Q: What is the target?

A: It is a Peptococcaceae protein containing an MpsC domain, named for a Na+-translocating membrane potential-generating system. The binder is a nanobody.

Q: Here is the target, possibly one domain of the protein: MSSRKERTAGDDYLGDVKQEIIRCYNQVNQRIFNIGTKWVKVELSDHYIFVIAKHRRVAGNAIVDQKLPILSRMVDVVLLDEFKESLNIELSRQLNLDIETVLKDYDPLTELAGTLIVLNKPL

And here is the starting nanobody: QVQLVESGGGLVQAGGSLRLSCAASGAISSLNAMTWFRQAPGKEREFVAAVHFLGDRTTYLPSVKGRFTISRDNAKNTVYLQMSSLKPEDTAVYYCGGSTRILVERPEQYDYWGQGTQVTVSS

Predicted structure:
Amino acid sequence: MSSRKERTAGDDYLGDVKQEIIRCYNQVNQRIFNIGTKWVKVELSDHYIFVIAKHRRVAGNAIVDQKLPILSRMVDVVLLDEFKESLNIELSRQLNLDIETVLKDYDPLTELAGTLIVLNKPL
Amino acid sequence: QVQLVESGGGLVQAGGSLRLSCAASGAISSLNAMTWFRQAPGKEREFVAAVHFLGDRTTYLPSVKGRFTISRDNAKNTVYLQMSSLKPEDTAVYYCGGSTRILVERPEQYDYWGQGTQVTVSS
Repeated sequence: MSSRKERTAGDDYLGDVKQEIIRCYNQVNQRIFNIGTKWVKVELSDHYIFVIAKHRRVAGNAIVDQKLPILSRMVDVVLLDEFKESLNIELSRQLNLDIETVLKDYDPLTELAGTLIVLNKPL
Repeated sequence: QVQLVESGGGLVQAGGSLRLSCAASGAISSLNAMTWFRQAPGKEREFVAAVHFLGDRTTYLPSVKGRFTISRDNAKNTVYLQMSSLKPEDTAVYYCGGSTRILVERPEQYDYWGQGTQVTVSS
């Protein structure tokens, strides 16, 4: 159902930008973690892109998780670092962005992931 | 540095057509949008039409949508504004703006400006 507020040309393009960010996020998420997201939301502010996503925890090997929890945590760190680097590259390429850093965390209890993309210049 | 040069303005009778050109040179790879604004005497500079380089998405002021068409020729680094069904209220100085930002709506968000070209529509 369409919004009741009057849509302007700027509102359409803002949606396009958010959808492109969502596309990049989902592509990298699928490539690195081989999982889909239940949903992704994007908020844009001056020097920041904030992405909140909901997805299941990346499946580990239950025996490894139990027997070698330090190894499991090391794998998680490597995958997280790869995600952040890949997202930086993909967003920079697709949106011609100048990204200072990508920060990311995941809460398995709520299945929420937060990603903050900090830009060197305003969006 | 980016330089923008407008051309194509002039005097035309109501109902007539004009095509404005904005040629870009210099560090043009840094641009994410090129936009036409207009300013009538005693009025603030008003957004008219933009081409956003993400997907070559075009956006228009509602009052000109259907009458004006913005287009981009990448080979010539030129943006055009085809104006049809011109009305006396379209009389203004038309300015080409260029921005390195993804989200642009207001004139202060533009890094580069042309000198302006006068469009006068007689009744």

Where is the site?

A: It spans the target's helical residues D12, Y13, L14, D16, V17, E20, Q94 and L95, and loop residues including A9, D46, N96, L97 and K121 to L123. Numbering is sequential along each chain, with no antibody scheme. All structures and binding changes here are computed, not measured.

Q: What do the nanobody mutations L54E and R101G do?

A: They are expected to hurt badly, leaving no reliable pose. In CDR2, L54 rests against the target's V17, E20 and L95, where glutamate would plausibly repel E20. In CDR3, R101 contacts the target's P122 and L123, which glycine has no side chain to reach. Either could be responsible.

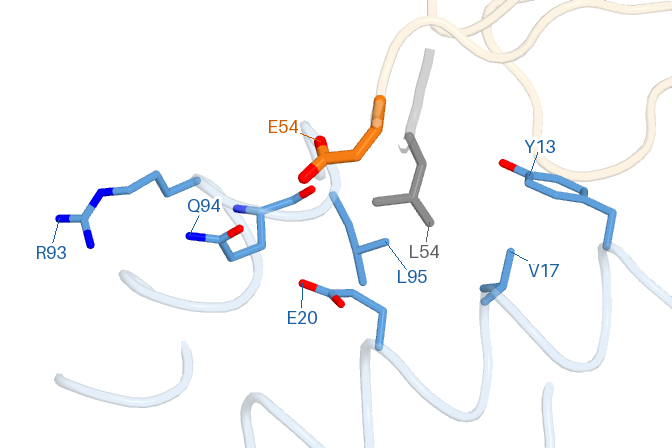
L54E overlaid on the earlier pose near V17, E20 and L95, with the old side chain gray, the new orange and target residues blue. The close-ups each come from a single predicted structure, whose polar contacts are dashed; some don't hold up in repeat predictions, and the text doesn't count them.

Q: What about R57K with R101Q?

A: The variant ranks about level, so the start remains the current lead. In CDR2, lysine keeps arginine's salt bridge to the target's D16 and its contact with Y13. Q101 still meets P122 and L123, though without the hydrogen bond to the L123 backbone.

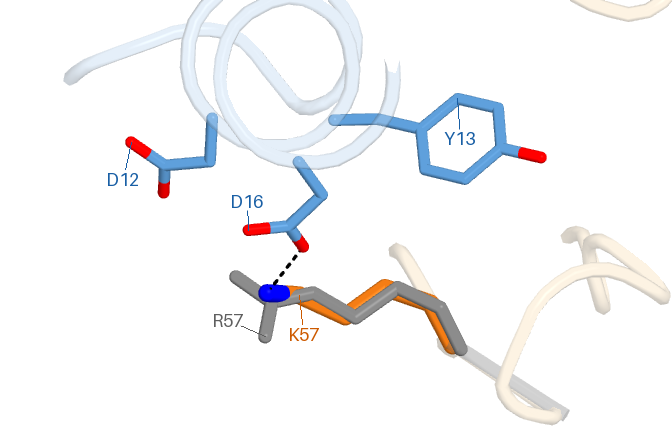
R57K beside the target's D12, Y13 and D16.

Q: And L103R with Q109Y, both in CDR3?

A: This variant is predicted to bind more tightly and becomes the current lead. L103 touched the target's Y13, L14, V17 and L123, whereas arginine keeps only L123. Position 109 makes no lasting contact either way. The nanobody's F47 gains the target's A9, but its L54 loses V17 and L95, so the contacts don't explain the improvement.

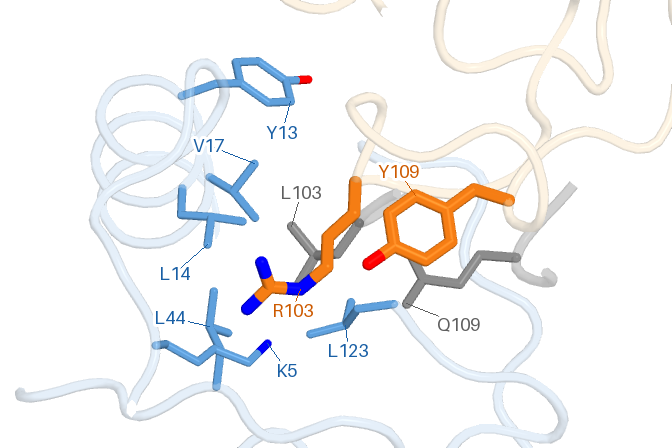
L103R and Q109Y, with target residues including Y13, L14, V17 and L123.

Q: How does S29F fare in CDR1?

A: The calculation is indifferent, and the current lead stands. Serine only grazes the target's N96. Phenylalanine hydrogen-bonds to it through the backbone, which needs no ring.

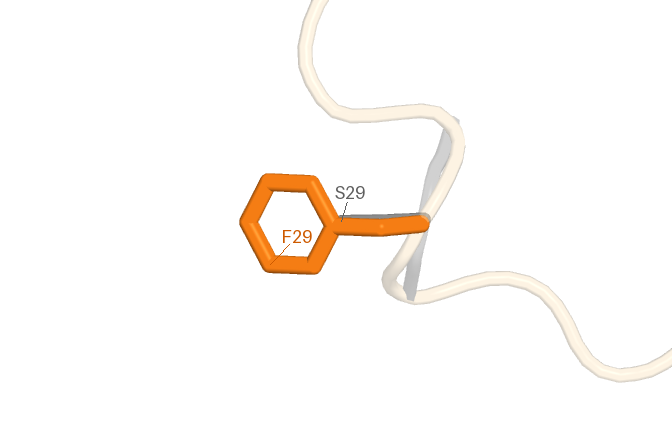
S29F, with no target residue close enough to draw.

Q: Suppose R101Q is paired with E105G?

A: The pair ranks far lower, with no dependable complex. R101 held the target's P122 and L123, and E105, also in CDR3, lay against its T8. Since R101Q was tolerated earlier, suspicion falls on glycine loosening the loop, though that is not isolated.

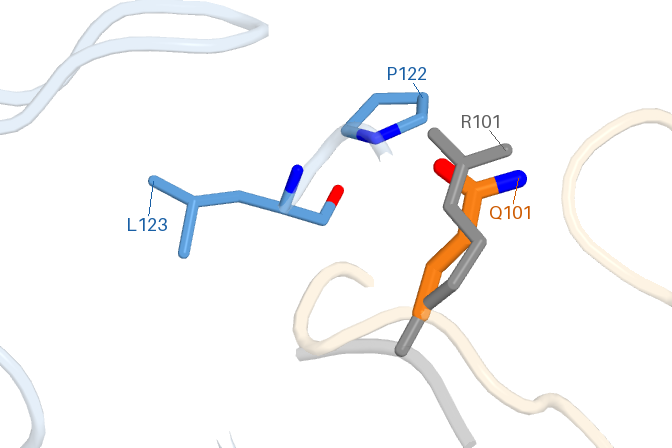
R101Q beside the target's P122 and L123.

Q: What happens with T100S and R103A in CDR3?

A: The modelled interaction gets much weaker, and its geometry is uncertain. T100 hydrogen-bonded to the target's K121, and R103 leaned on L123. Serine keeps a hydroxyl, while alanine removes most of a long side chain, making it the likelier cause.

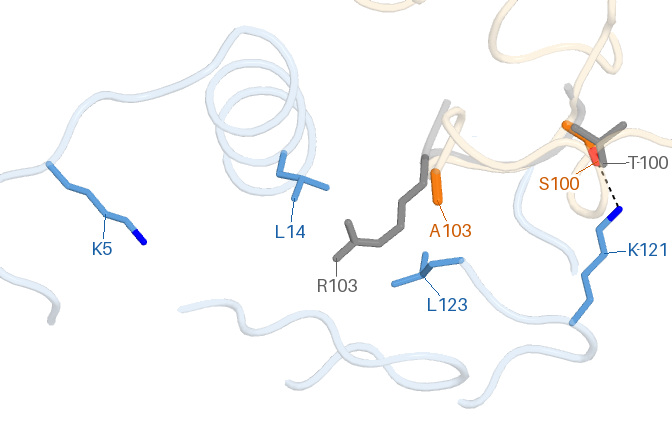
R103A and T100S near the target's L14, K121 and L123.

Q: And S30I with R101Q?

A: The calculation favors them, and both enter the current lead. In CDR1, isoleucine merely brushes the target's N96, as serine did. Q101 hydrogen-bonds to the backbone of P122, where arginine used that of L123. Elsewhere, the nanobody's R106 gains a salt bridge to D46, its R57 reaches D12, and its L54 regains V17. CDR3 may sit better, but neither mutation can take sole credit.

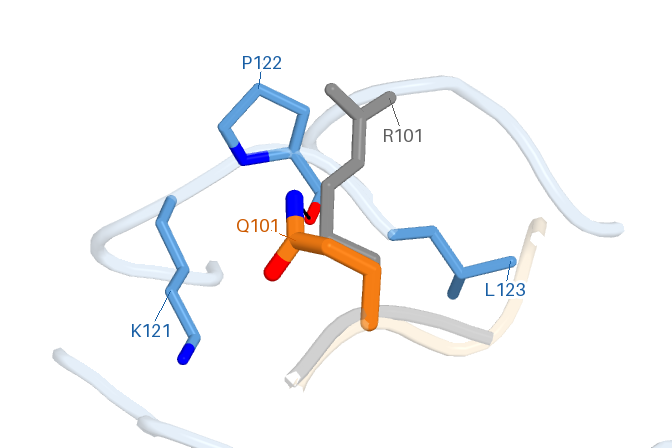
R101Q beside the target's K121, P122 and L123.

Q: What does Y109N do?

A: Predicted binding is about unchanged, and the current lead keeps tyrosine. The ring by now lies against the target's P122; asparagine loses that contact, and the nanobody's R106 loses its bonds to D46 and L123. These contacts seem dispensable here.

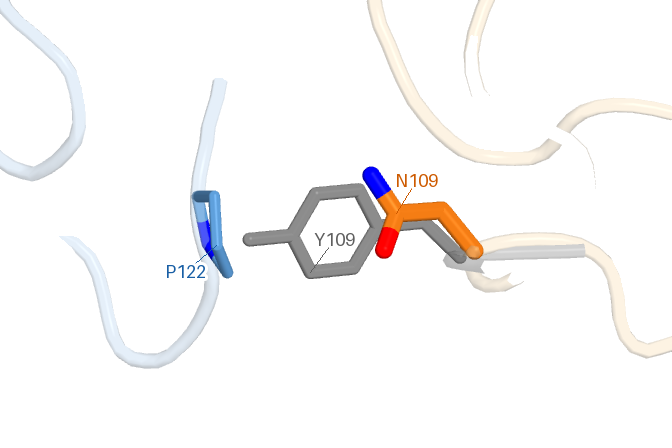
Y109N beside the target's P122.

Q: How about G55N in CDR2?

A: The modelled interaction gets stronger, and N55 joins the current lead. Glycine made no persistent contact, whereas asparagine hydrogen-bonds to the target's D16. An amide is a good donor to a carboxylate, which probably explains the gain. The neighboring L54 also trades the target's V17 for L95.

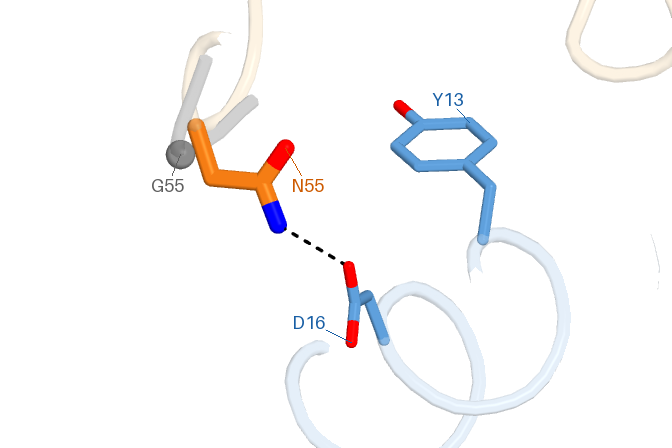
G55N beside the target's Y13 and D16.

Q: What comes of H52K with I102S?

A: They are strongly disfavored by the calculation, which finds no trustworthy pose. H52 in CDR2 lay against the target's Y13, and I102 in CDR3 nestled among Y13, V17, L97 and L123. A flexible charge and a small polar group probably both suit this hydrophobic patch poorly.

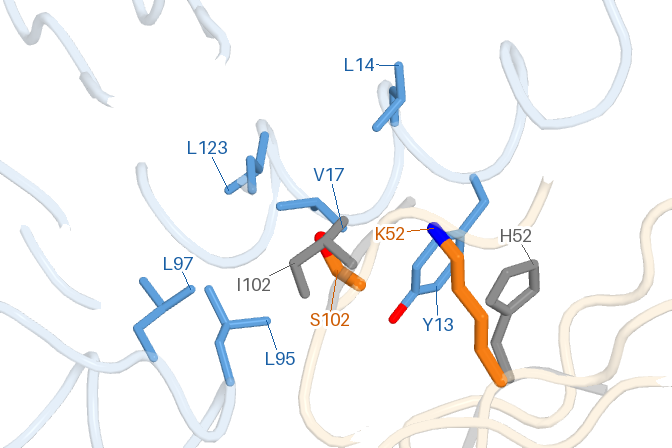
I102S and H52K overlaid on the earlier pose near the target's Y13, V17, L97 and L123.

Q: And R57P with R106G?

A: The variant is predicted to bind far more weakly, without a settled position. R57 lay along the target's D12 and Y13 and paired with D16, while R106 in CDR3 paired with D46 and bonded to the L123 backbone. Neither replacement can form a salt bridge, and both may disturb their loops.

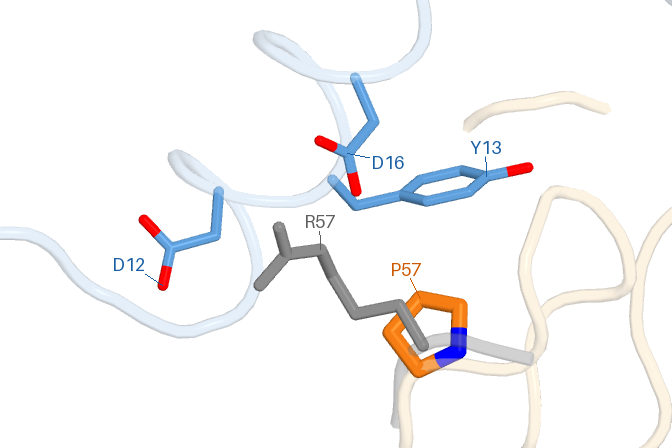
R57P beside the target's D12, Y13 and D16.

Q: What about N32D with L54P?

A: This combination ranks much lower, and no convincing complex emerges. N32 in CDR1 hydrogen-bonded to the target's N96 and the L95 backbone, but aspartate cannot donate such bonds. L54 covered the target's Y13, E20 and L95, and proline may shrink that contact and bend CDR2.

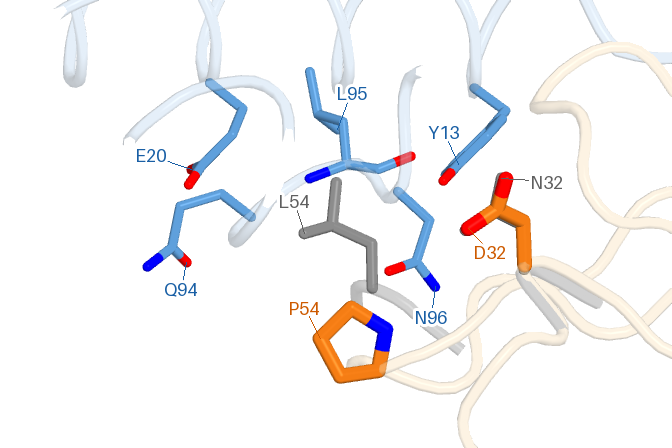
L54P and N32D overlaid on the earlier pose near the target's E20, L95 and N96.

Q: And tyrosine at both positions, N32Y and L54Y?

A: That is expected to hurt severely, with the placement again unclear. Both original residues meet the target at L95, so two large rings may crowd the spot and break the hydrogen bonds of N32. Their separate effects are unknown.

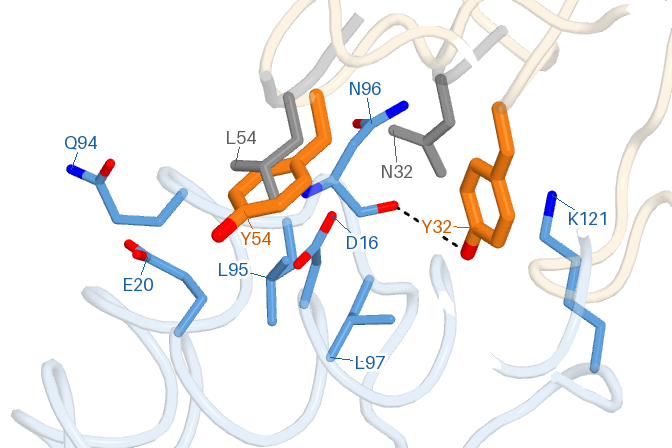
L54Y and N32Y near the target's E20, Q94, L95 and N96.

Q: How does N32D fare with R103E?

A: Predicted binding weakens sharply, with no credible pose. Besides removing the N32 amide, this replaces an arginine that touched the target's L14 and L123 and shared a backbone hydrogen bond with L123. Two new acids may be unwelcome on a site carrying several, including D46.

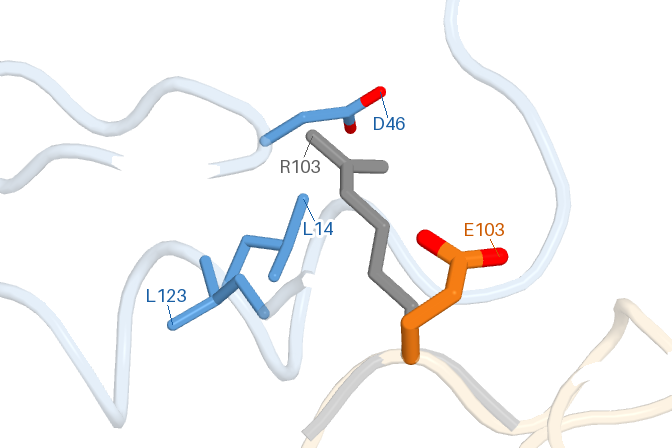
R103E overlaid on the earlier pose near the target's L14, D46 and L123.

Q: What do R57L and R106H give?

A: The variant ranks lower, though it keeps a pose. Leucine still touches the target's D12 and Y13 but cannot pair with D16, and histidine loses both D46 and L123. Because the R106 bonds vanished harmlessly with Y109N, the D16 bridge may be the costlier loss.

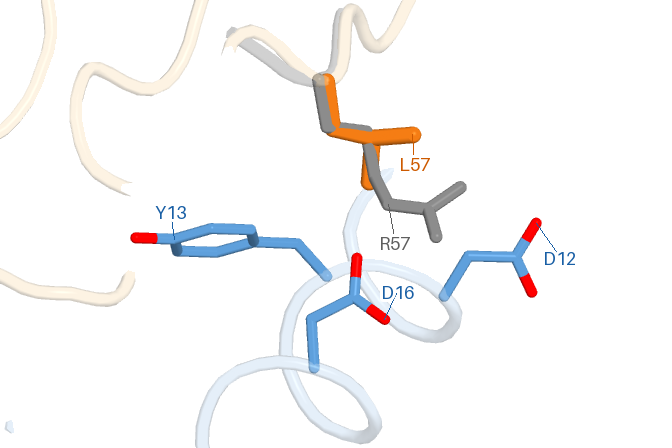
R57L beside the target's D12, Y13 and D16.

Q: And I30S with Q101G?

A: The calculation disfavors them. Position 30 scarcely reaches the target's N96 either way. Glycine gives up the hydrogen bond to P122 and most of the L123 contact, while the nanobody's R103 and R106 lose their hydrogen bonds to L123. That suggests a slacker CDR3, though I30S may contribute.

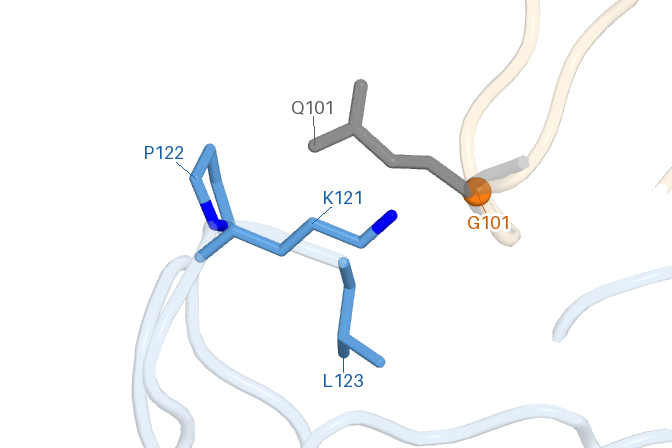
Q101G beside the target's K121, P122 and L123.

Q: Which design is best overall?

A: The one carrying S30I, G55N, R101Q, L103R and Q109Y. It ranks far higher than the start, with a confidently predicted interface: QVQLVESGGGLVQAGGSLRLSCAASGAISILNAMTWFRQAPGKEREFVAAVHFLNDRTTYLPSVKGRFTISRDNAKNTVYLQMSSLKPEDTAVYYCGGSTQIRVERPEYYDYWGQGTQVTVSS

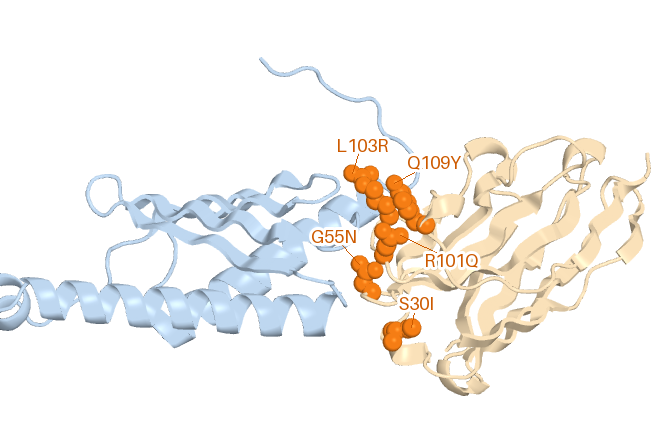
The final complex, with the target pale blue, the nanobody pale orange and side chains differing from the start as orange spheres.

Q: What does this target want from a binder?

A: The predictions favor hydrophobic cover around the target's Y13, V17, L95 and L123, supplied by the nanobody's I102 and L54, with H52 alongside. They favor an amide at 55 and a positive charge at 57 for the target's D16, the clearest single gain being G55N. N32 provides hydrogen bonds at the target's L95 and N96, while Q101, R103 and R106 hold its P122 to L123 stretch, with R106 also reaching D46. Positions 29 and 109 look tolerant.

The calculation disfavors variants with acids at 32, 54 or 103, tyrosines at 32 and 54, prolines in CDR2, or glycines and other small residues in CDR3. All those changes came in pairs, so the warning about any one position remains an inference.